# Fitting a nanobody to a bacterial anti-sigma factor antagonist

The surface this nanobody covers is largely helical, with hydrophobic side chains lying among serines and basic residues. It belongs to the target, a bacterial anti-sigma factor antagonist.

Target sequence: MIGVKGLFSVKDFFWEYIVKLDKREEKGVMIVTASEKIDGITSPELENFLTDLIQKTTSNIILDCSDLKYISSAGLRVVLVTAKKLRAQNRELFLSGLNGPAKDVFQLSGFYSILKIFDTTAQALEQE

Starting nanobody: EVQLVESGGGLVQAGGSLRLSCVASGISKKREIVAWYRQPPGNERDWVATIFLDLDVEADSVKGRFTVSRDNAKNTLYLQMNSLEPEDTATYYCWDADNKIWGQGTLVTVSS

Structure prediction before any mutation:
Amino acid sequence: MIGVKGLFSVKDFFWEYIVKLDKREEKGVMIVTASEKIDGITSPELENFLTDLIQKTTSNIILDCSDLKYISSAGLRVVLVTAKKLRAQNRELFLSGLNGPAKDVFQLSGFYSILKIFDTTAQALEQE
Amino acid sequence: EVQLVESGGGLVQAGGSLRLSCVASGISKKREIVAWYRQPPGNERDWVATIFLDLDVEADSVKGRFTVSRDNAKNTLYLQMNSLEPEDTATYYCWDADNKIWGQGTLVTVSS
């Protein structure tokens, strides 16, 4: 491994696989923004973030995917597990802003039938 | 080419049970996402249940009454339907999302 400055090559490799996650509250609903990529390497970070949020909140959750570029089977699994956990607590997971290749994955997988997906976060907030 | 063949449909009285099977053949892709849908007479297809990897999910309208399962060795997807209601009357289809193929359907009629 490269030293402190030499960690740049390892750091570059790991940073290319980092999902960016932010949260905010709006109208009593938690909104999580997931950016970049959710794949086999980054999906555990998403899962931990959402699991912690579920434990600390009681509201519905909106997953804003407007900046999400890519999602794999591992990422889809995390989304489905989260939806199941929320439904068990009489809460809902809403998705919003899907576009591009990520939207194609959700459509081709049949997840539009399974999940509550909206074009925009504003529309998702109207549903609660 | 992948083919899906449903079986097990029929006429049953309300409160009864049926078990549907969907056998897949000619598989050329992995089968991570497989599902049951139903089409009531004169209506669009509605989602019933999905198996995704190690997870299963059911629509709220059938939760607690229907159980989806599969036998990977036999490439068979099952739907166990208990406590059937007249509103469950429909043609039931299996769907393989990875291979993008529907089965031919099997009719379930629930009489009151």

Numbering runs sequentially along each chain and follows no antibody scheme. All structures and binding effects described here are computed, and none has been measured.

At the start, the binder's CDR2 loop lies across the target's Leu76, Arg77, Leu80 and Phe111, while framework residues Tyr37 and Trp47 meet the target's Ser113. Each round makes one or more swaps in the working design, the best binder so far.

## Round 1

Q: What verdict would you give F52D, D54Q and A97L together for binding the target?

A: Unfavourable; predicted binding goes down, and no reliable pose emerges. The binder's Phe52 rested on the target's Ser73, Leu76, Arg77, Leu80 and Phe111, Asp54 formed a salt bridge with Arg77, and Ala97 touched Ser109. Putting a charge on a largely oily patch while removing a salt bridge could be costly, though the swaps cannot be judged separately.

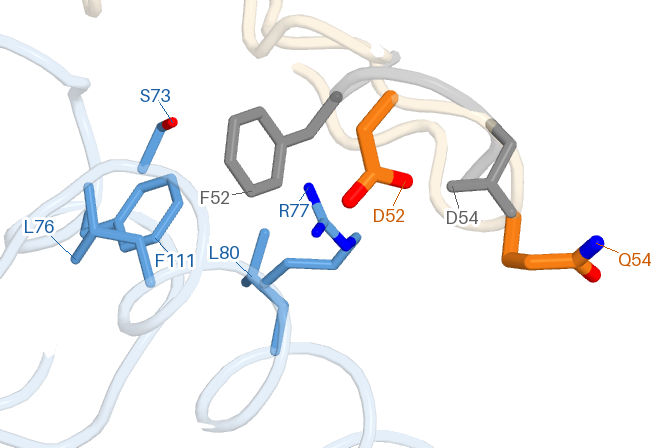
F52D and D54Q near the target's Leu76, Arg77, Leu80 and Phe111, with old side chains gray, new ones orange and target residues blue. Only one of the repeated predictions is pictured each time, with dashes for its possible hydrogen bonds; a bond that most other predictions lack is treated as absent in the text.

## Round 2

Q: Does T50L render the binder less effective at binding the target?

A: Yes, far less effective by prediction. Thr50 in CDR2 sat against the target's Ile114, and with leucine there the complex has no convincing arrangement. Leucine might seem a natural partner for isoleucine, but it is larger than threonine and lacks the hydroxyl. The site may be cramped, need a polar group, or both.

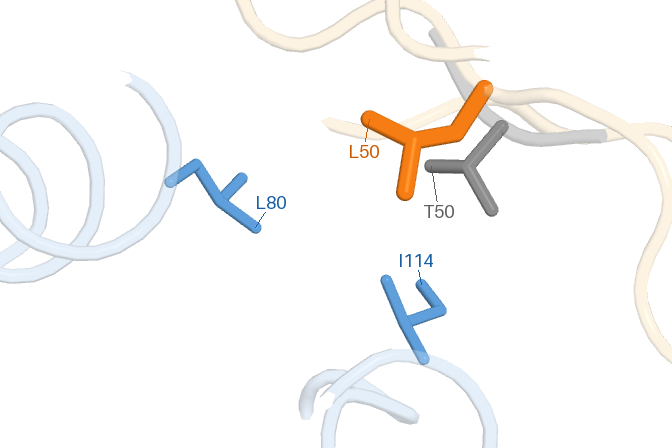
T50L beside the target's Leu80 and Ile114.

## Round 3

Q: True or false: compared with the working design, V57D changes binding very little.

A: False; predicted binding deteriorates sharply, leaving no trustworthy pose. Val57 in CDR2 lay against the target's Leu80 and Lys84. Although lysine offers a positive charge, covering leucine with a carboxylate probably costs more in lost water and hydrophobic contact than it could repay.

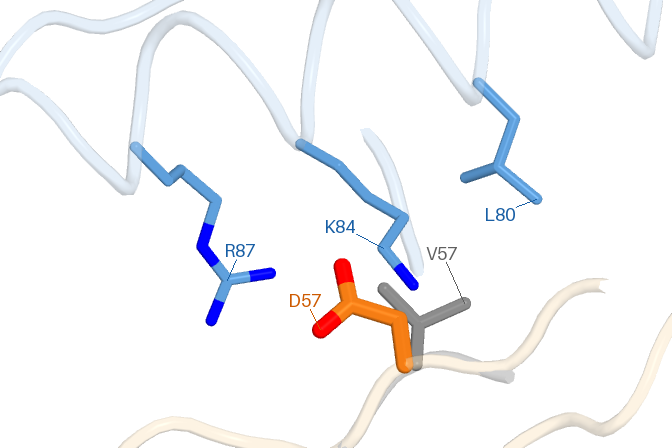
V57D laid onto the earlier design's pose, near the target's Leu80, Lys84 and Arg87.

## Round 4

Q: How would you rate T50I with D54T for binding the target?

A: Very unfavourable; predicted binding falls steeply, and the binder cannot be placed with confidence. Isoleucine brings extra bulk to where Thr50 met the target's Ile114, echoing round 2. Neutral Thr54 also cannot keep the salt bridge with the target's Arg77, so either swap may contribute.

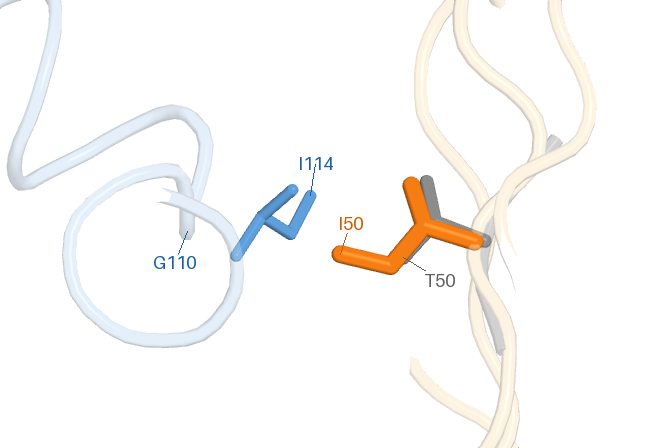
T50I laid onto the earlier design's pose, near the target's Gly110 and Ile114.

## Round 5

Q: Does L53E make the binder less effective against the target?

A: No, it is predicted to be more effective, and L53E joins the working design. Leu53 in CDR2 only grazed the target's Arg77. Glu53 hydrogen bonds to Ser73 and lies against Ser73, Ala74 and Arg77, suggesting that this polar edge suits a long, polar side chain.

The pose also shifts. The binder's Ile33 moves from Ser109 to Ser73 and Leu76, and Tyr37 gains a hydrogen bond to the backbone of Leu108. Thr50 leaves Ile114, and Leu55 leaves Leu80.

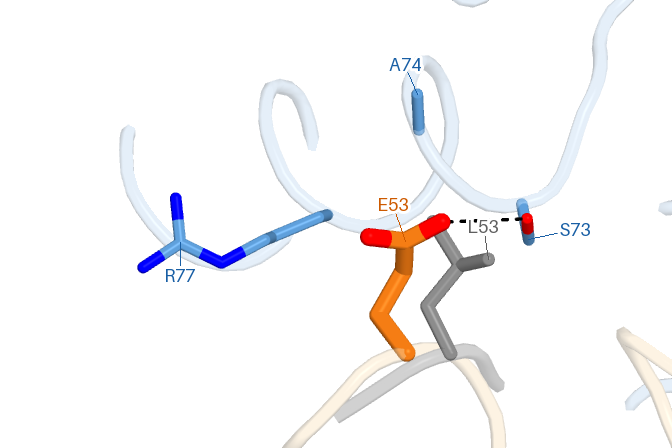
L53E by the target's Ser73, Ala74 and Arg77, with the old binder laid onto the new pose.

## Round 6

Q: True or false: A35F, D54Y and L55V together leave binding much as it is.

A: False; computed binding deteriorates greatly, with no dependable pose. The binder's Ala35 just reached the target's Leu108, Asp54 paired with the charge of Arg77, and Leu55 leaned on that same arginine. Crowding by the new rings or weaker contact with Arg77 could each be responsible.

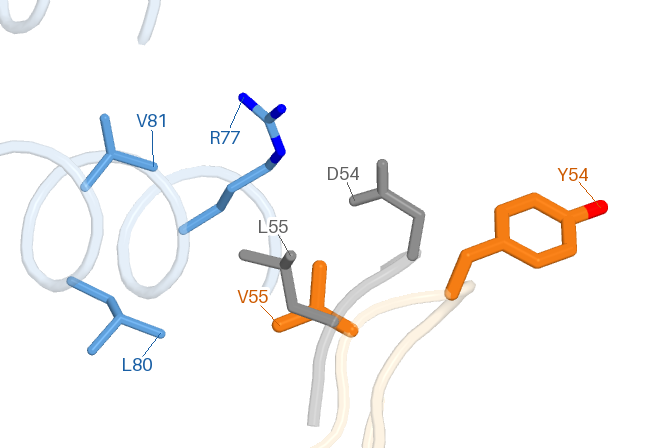
L55V and D54Y laid onto the earlier design's pose, near the target's Arg77, Leu80 and Val81.

## Round 7

Q: What is your verdict on V57I with W95Y?

A: Favourable; predicted binding goes up, and both swaps are carried forward. The binder's Ile57 keeps valine's contacts with the target's Leu80 and Ile114 and also reaches Phe111. In CDR3, Tyr95 rests on Leu108 as tryptophan did. Fuller coverage of the hydrophobic patch is a plausible explanation, but neither swap is tested alone.

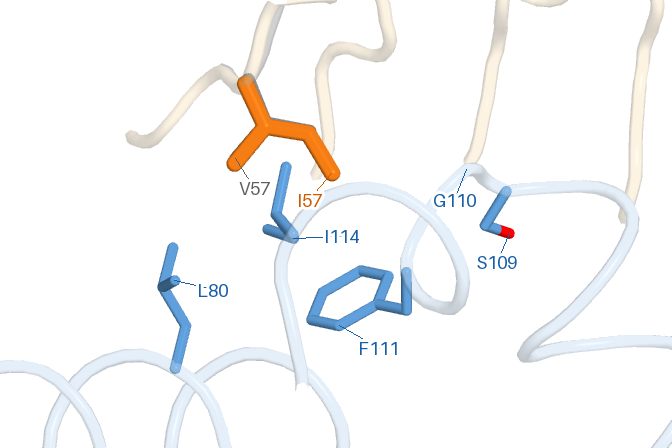
V57I among the target's Leu80, Phe111 and Ile114.

## Round 8

Q: Do F52V and E53F render the binder less effective?

A: Yes, less effective in the prediction. The binder's Val52 still meets the target's Leu76 and Phe111 but loses Arg77 and Leu80. Phe53 touches only Arg77, giving up glutamate's hydrogen bonds to Ser73 and the backbone of Ala74. Asp54 settles against Arg77, apparently too little to offset these losses.

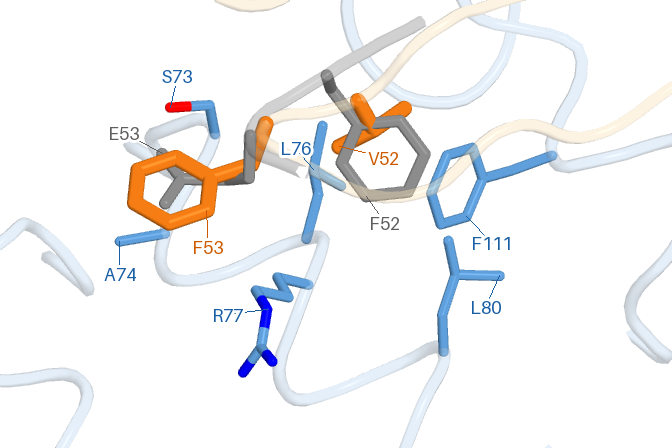
F52V and E53F near the target's Ser73, Ala74, Leu76, Arg77, Leu80 and Phe111.

## Round 9

Q: True or false: F52V, Y95W and D98E together change binding very little.

A: False; predicted binding improves, and the working design takes all three swaps. With Glu53 beside it, the binder's Val52 keeps the phenylalanine's contacts with the target's Leu76, Arg77, Leu80 and Phe111 and adds Ser73. The restored Trp95 stays on Leu108, while Glu98 in CDR3 brushes Ser73, where aspartate had no lasting contact.

Elsewhere, the binder's Asp54 now lies against Arg77, and Glu32 loses its hydrogen bond to Ser73. A smaller residue at 52 may let CDR2 sit closer, though the gain belongs to the set.

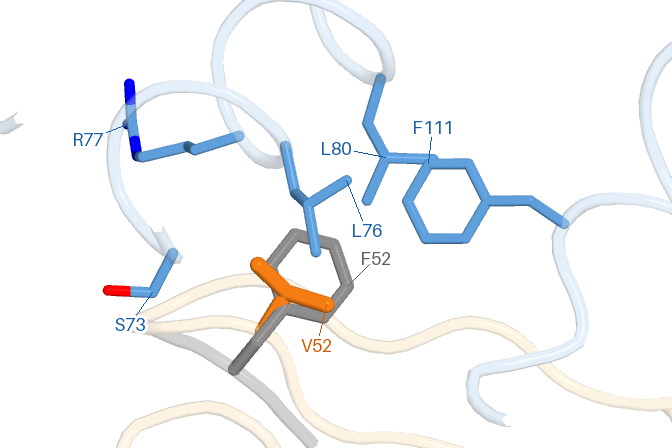
F52V against the target's Ser73, Leu76, Arg77, Leu80 and Phe111.

## Round 10

Q: What verdict would you give E53D with D54N?

A: Unfavourable; modelled binding goes down. The binder's Asp53 forms a salt bridge with the target's Arg77 but loses the hydrogen bonds to Ser73 and Ala74, probably because it is shorter. Neutral Asn54 holds no lasting contact, and Val52 comes away from Arg77 and Leu80. Glu32 regains its bond to Ser73, yet neither this nor the relocated salt bridge seems to compensate.

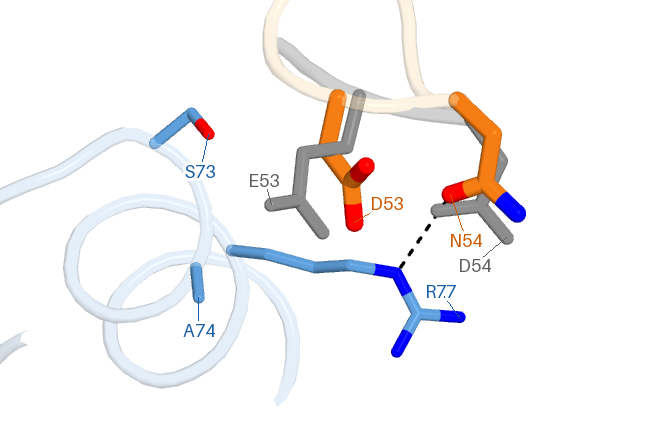
E53D and D54N near the target's Ser73, Ala74 and Arg77.

## Round 11

Q: Is the binder less effective with T50I, D54H and L55R?

A: Yes, it is predicted to be much less effective, and no credible pose is found. In the working design, Thr50 touches the target's Ser109 and hydrogen bonds to its backbone, which an isoleucine side chain cannot do. His54 removes the acid paired with Arg77, and Arg55 puts a like charge where leucine lay on Arg77 and Leu80. Any of these could matter.

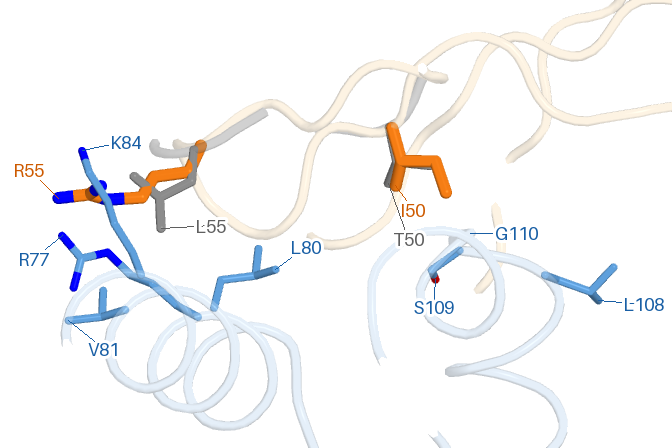
T50I and L55R laid onto the earlier design's pose, near the target's Arg77, Leu80 and Ser109.

## Round 12

Q: True or false: S28E changes binding very little.

A: True, by prediction. Neither serine nor glutamate at this CDR1 position makes lasting contact with the target, so the added charge presumably has little to act on. The working design keeps Ser28.

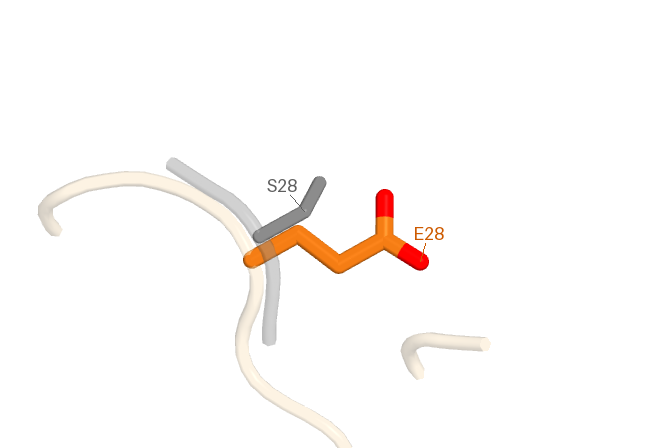
S28E, with no target residue close enough to be drawn.

## Round 13

Q: How would you judge E53D with W95P?

A: Very unfavourable; predicted binding drops a long way. The binder's Asp53 touches only the target's Arg77, again losing Ser73 and Ala74, and Asp54 lies less closely on that arginine. Pro95 gives up tryptophan's contact with Leu108 and may also distort the base of CDR3. New contacts from the binder's Glu32 to Ser73, Ile33 to Ser109 and Ala97 to Leu108 do not rescue the design.

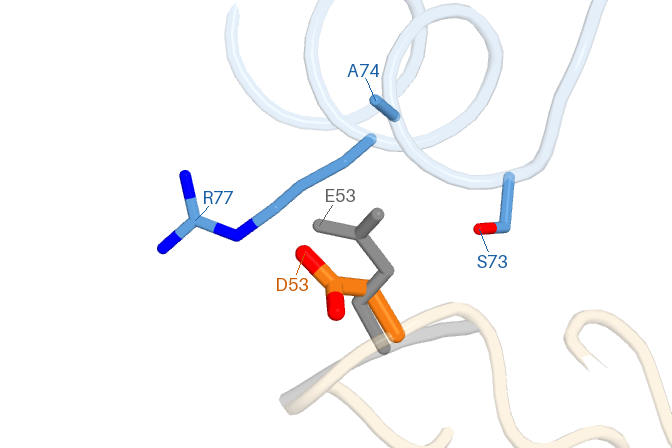
E53D near the target's Ser73, Ala74 and Arg77.

## Round 14

Q: Do I33M and L55F make the binder less effective?

A: Yes, less effective as modelled. Met33 in CDR1 meets the target's Ser73 and Leu76 just as isoleucine did. Phe55 keeps Arg77 and Leu80 and adds Val81, while the binder's Val52 loses Arg77. These modest changes do not clearly explain the decline.

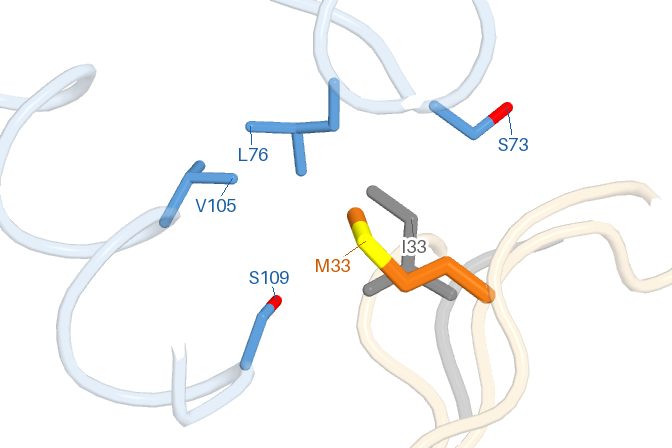
I33M near the target's Ser73, Leu76, Val105 and Ser109.

## Round 15

Q: True or false: E53F on its own makes little difference to binding.

A: False; predicted binding deteriorates. The binder's Phe53 lies against the target's Ser73 and Arg77, but its ring cannot replace the hydrogen bonds to Ser73 and the backbone of Ala74. Val52 loses Arg77 and Leu80, although Glu32 recovers its bond to Ser73. This single swap suggests that Glu53 both grips the target and helps seat its neighbour, which may also explain round 8.

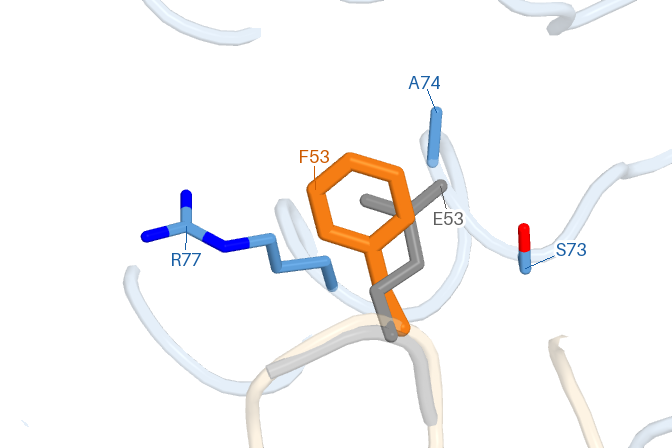
E53F beside the target's Ser73, Ala74 and Arg77.

## Round 16

Q: What verdict would you give V52F, E53H and D54Y together?

A: Strongly unfavourable; computed binding goes far down. The binder's Phe52 covers the same target residues as valine, but His53 has no lasting contact and Tyr54 only skims Arg77. Losing both acids is the likely cost.

The pose shifts back toward the starting contacts. The binder's Tyr37 trades the backbone of Leu108 for Ser113, Thr50 returns to Ile114, Leu55 reaches Val81, and Ile33 leaves Ser73 and Leu76.

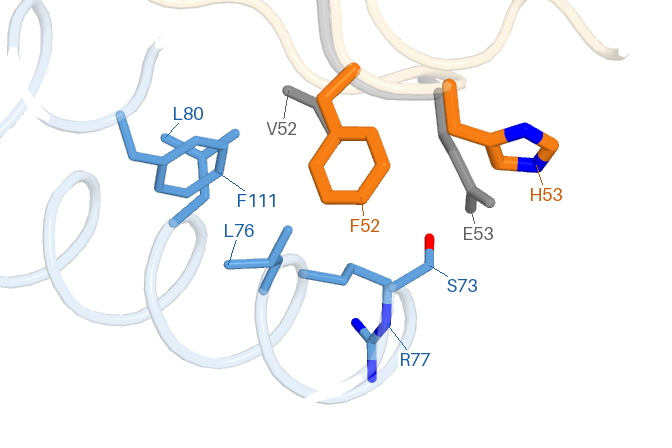
V52F and E53H near the target's Ser73, Leu76, Arg77, Leu80 and Phe111, with the old binder laid onto the new pose.

## Round 17

Q: Do S28E, E32D and I33L render the binder less effective?

A: No; it is predicted to be about equally effective, and the working design stands. Among these CDR1 residues, Glu28 has no steady partner and Asp32 grazes the target's Ser73 as glutamate did. Leu33 keeps Leu76, though both it and the binder's Val52 lose Ser73. Those particular contacts with serine appear dispensable.

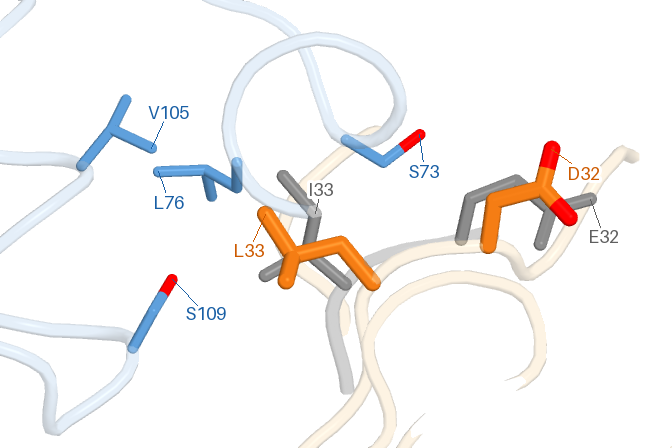
I33L and E32D near the target's Ser73, Leu76, Val105 and Ser109.

## Round 18

Q: True or false: compared with the working design, T50S changes binding very little.

A: True; predicted binding holds roughly level, and Thr50 stays. Serine lacks threonine's methyl group and packs less against the target's Ser109, but it keeps the hydrogen bond to that residue's backbone. The binder's Trp47 gains a bond to the same backbone, while Val52 loses Arg77. Set beside the leucine and isoleucine variants, this suggests that position 50 suits a small residue with a hydroxyl.

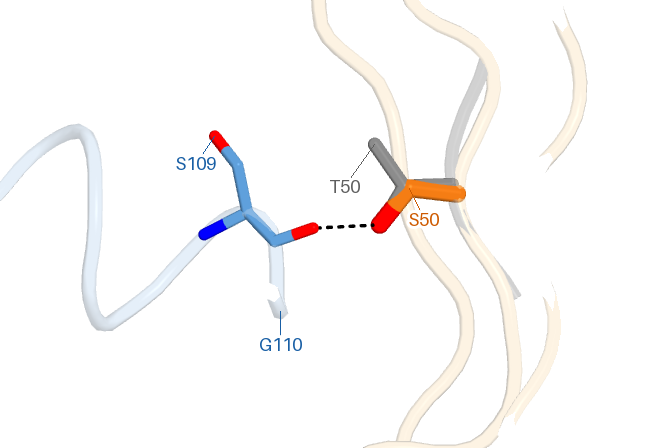
T50S beside the target's Ser109 and Gly110.

## What this target wants from a binder

The best design comes from round 9 and differs from the start by F52V, L53E, V57I and D98E. It is predicted to bind far better than the starting nanobody, with a confidently modelled interface.

Final nanobody: EVQLVESGGGLVQAGGSLRLSCVASGISKKREIVAWYRQPPGNERDWVATIVEDLDIEADSVKGRFTVSRDNAKNTLYLQMNSLEPEDTATYYCWDAENKIWGQGTLVTVSS

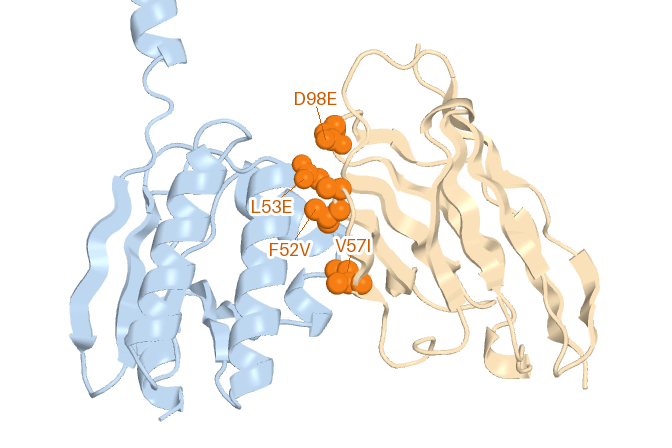
The whole final complex, with the target pale blue, the binder pale orange and side chains that differ from the start as orange spheres.

The predictions favour a CDR2 that pairs compact hydrophobic residues with acids. The binder's Val52 and Ile57, helped by Leu55, cover the patch formed by the target's Leu76, Leu80, Phe111 and Ile114. Glutamate at 53 has the clearest support, since it alone of the residues tried there hydrogen bonds to Ser73 and Ala74. Aspartate at 54 supplies a salt bridge to Arg77. Every design replacing it fares worse, although each carries other swaps too.

Around this core, they favour threonine or serine at binder position 50, facing the backbone of the target's Ser109, and an aromatic residue at 95, on Leu108. The binder's Ile33 rests on Ser73 and Leu76, Tyr37 bonds to the backbone of Leu108, and Trp47 covers Ser109, Gly110, Ser113 and Ile114. Binder positions 28 and 32 appear tolerant of the swaps tried.

The predictions argue against larger hydrophobic residues at 50, aspartate at 57 and an aromatic ring at 53. With less certainty, because the swaps come in groups, they also discourage aspartate at 52 or 53, losing the acid at 54, and proline at 95.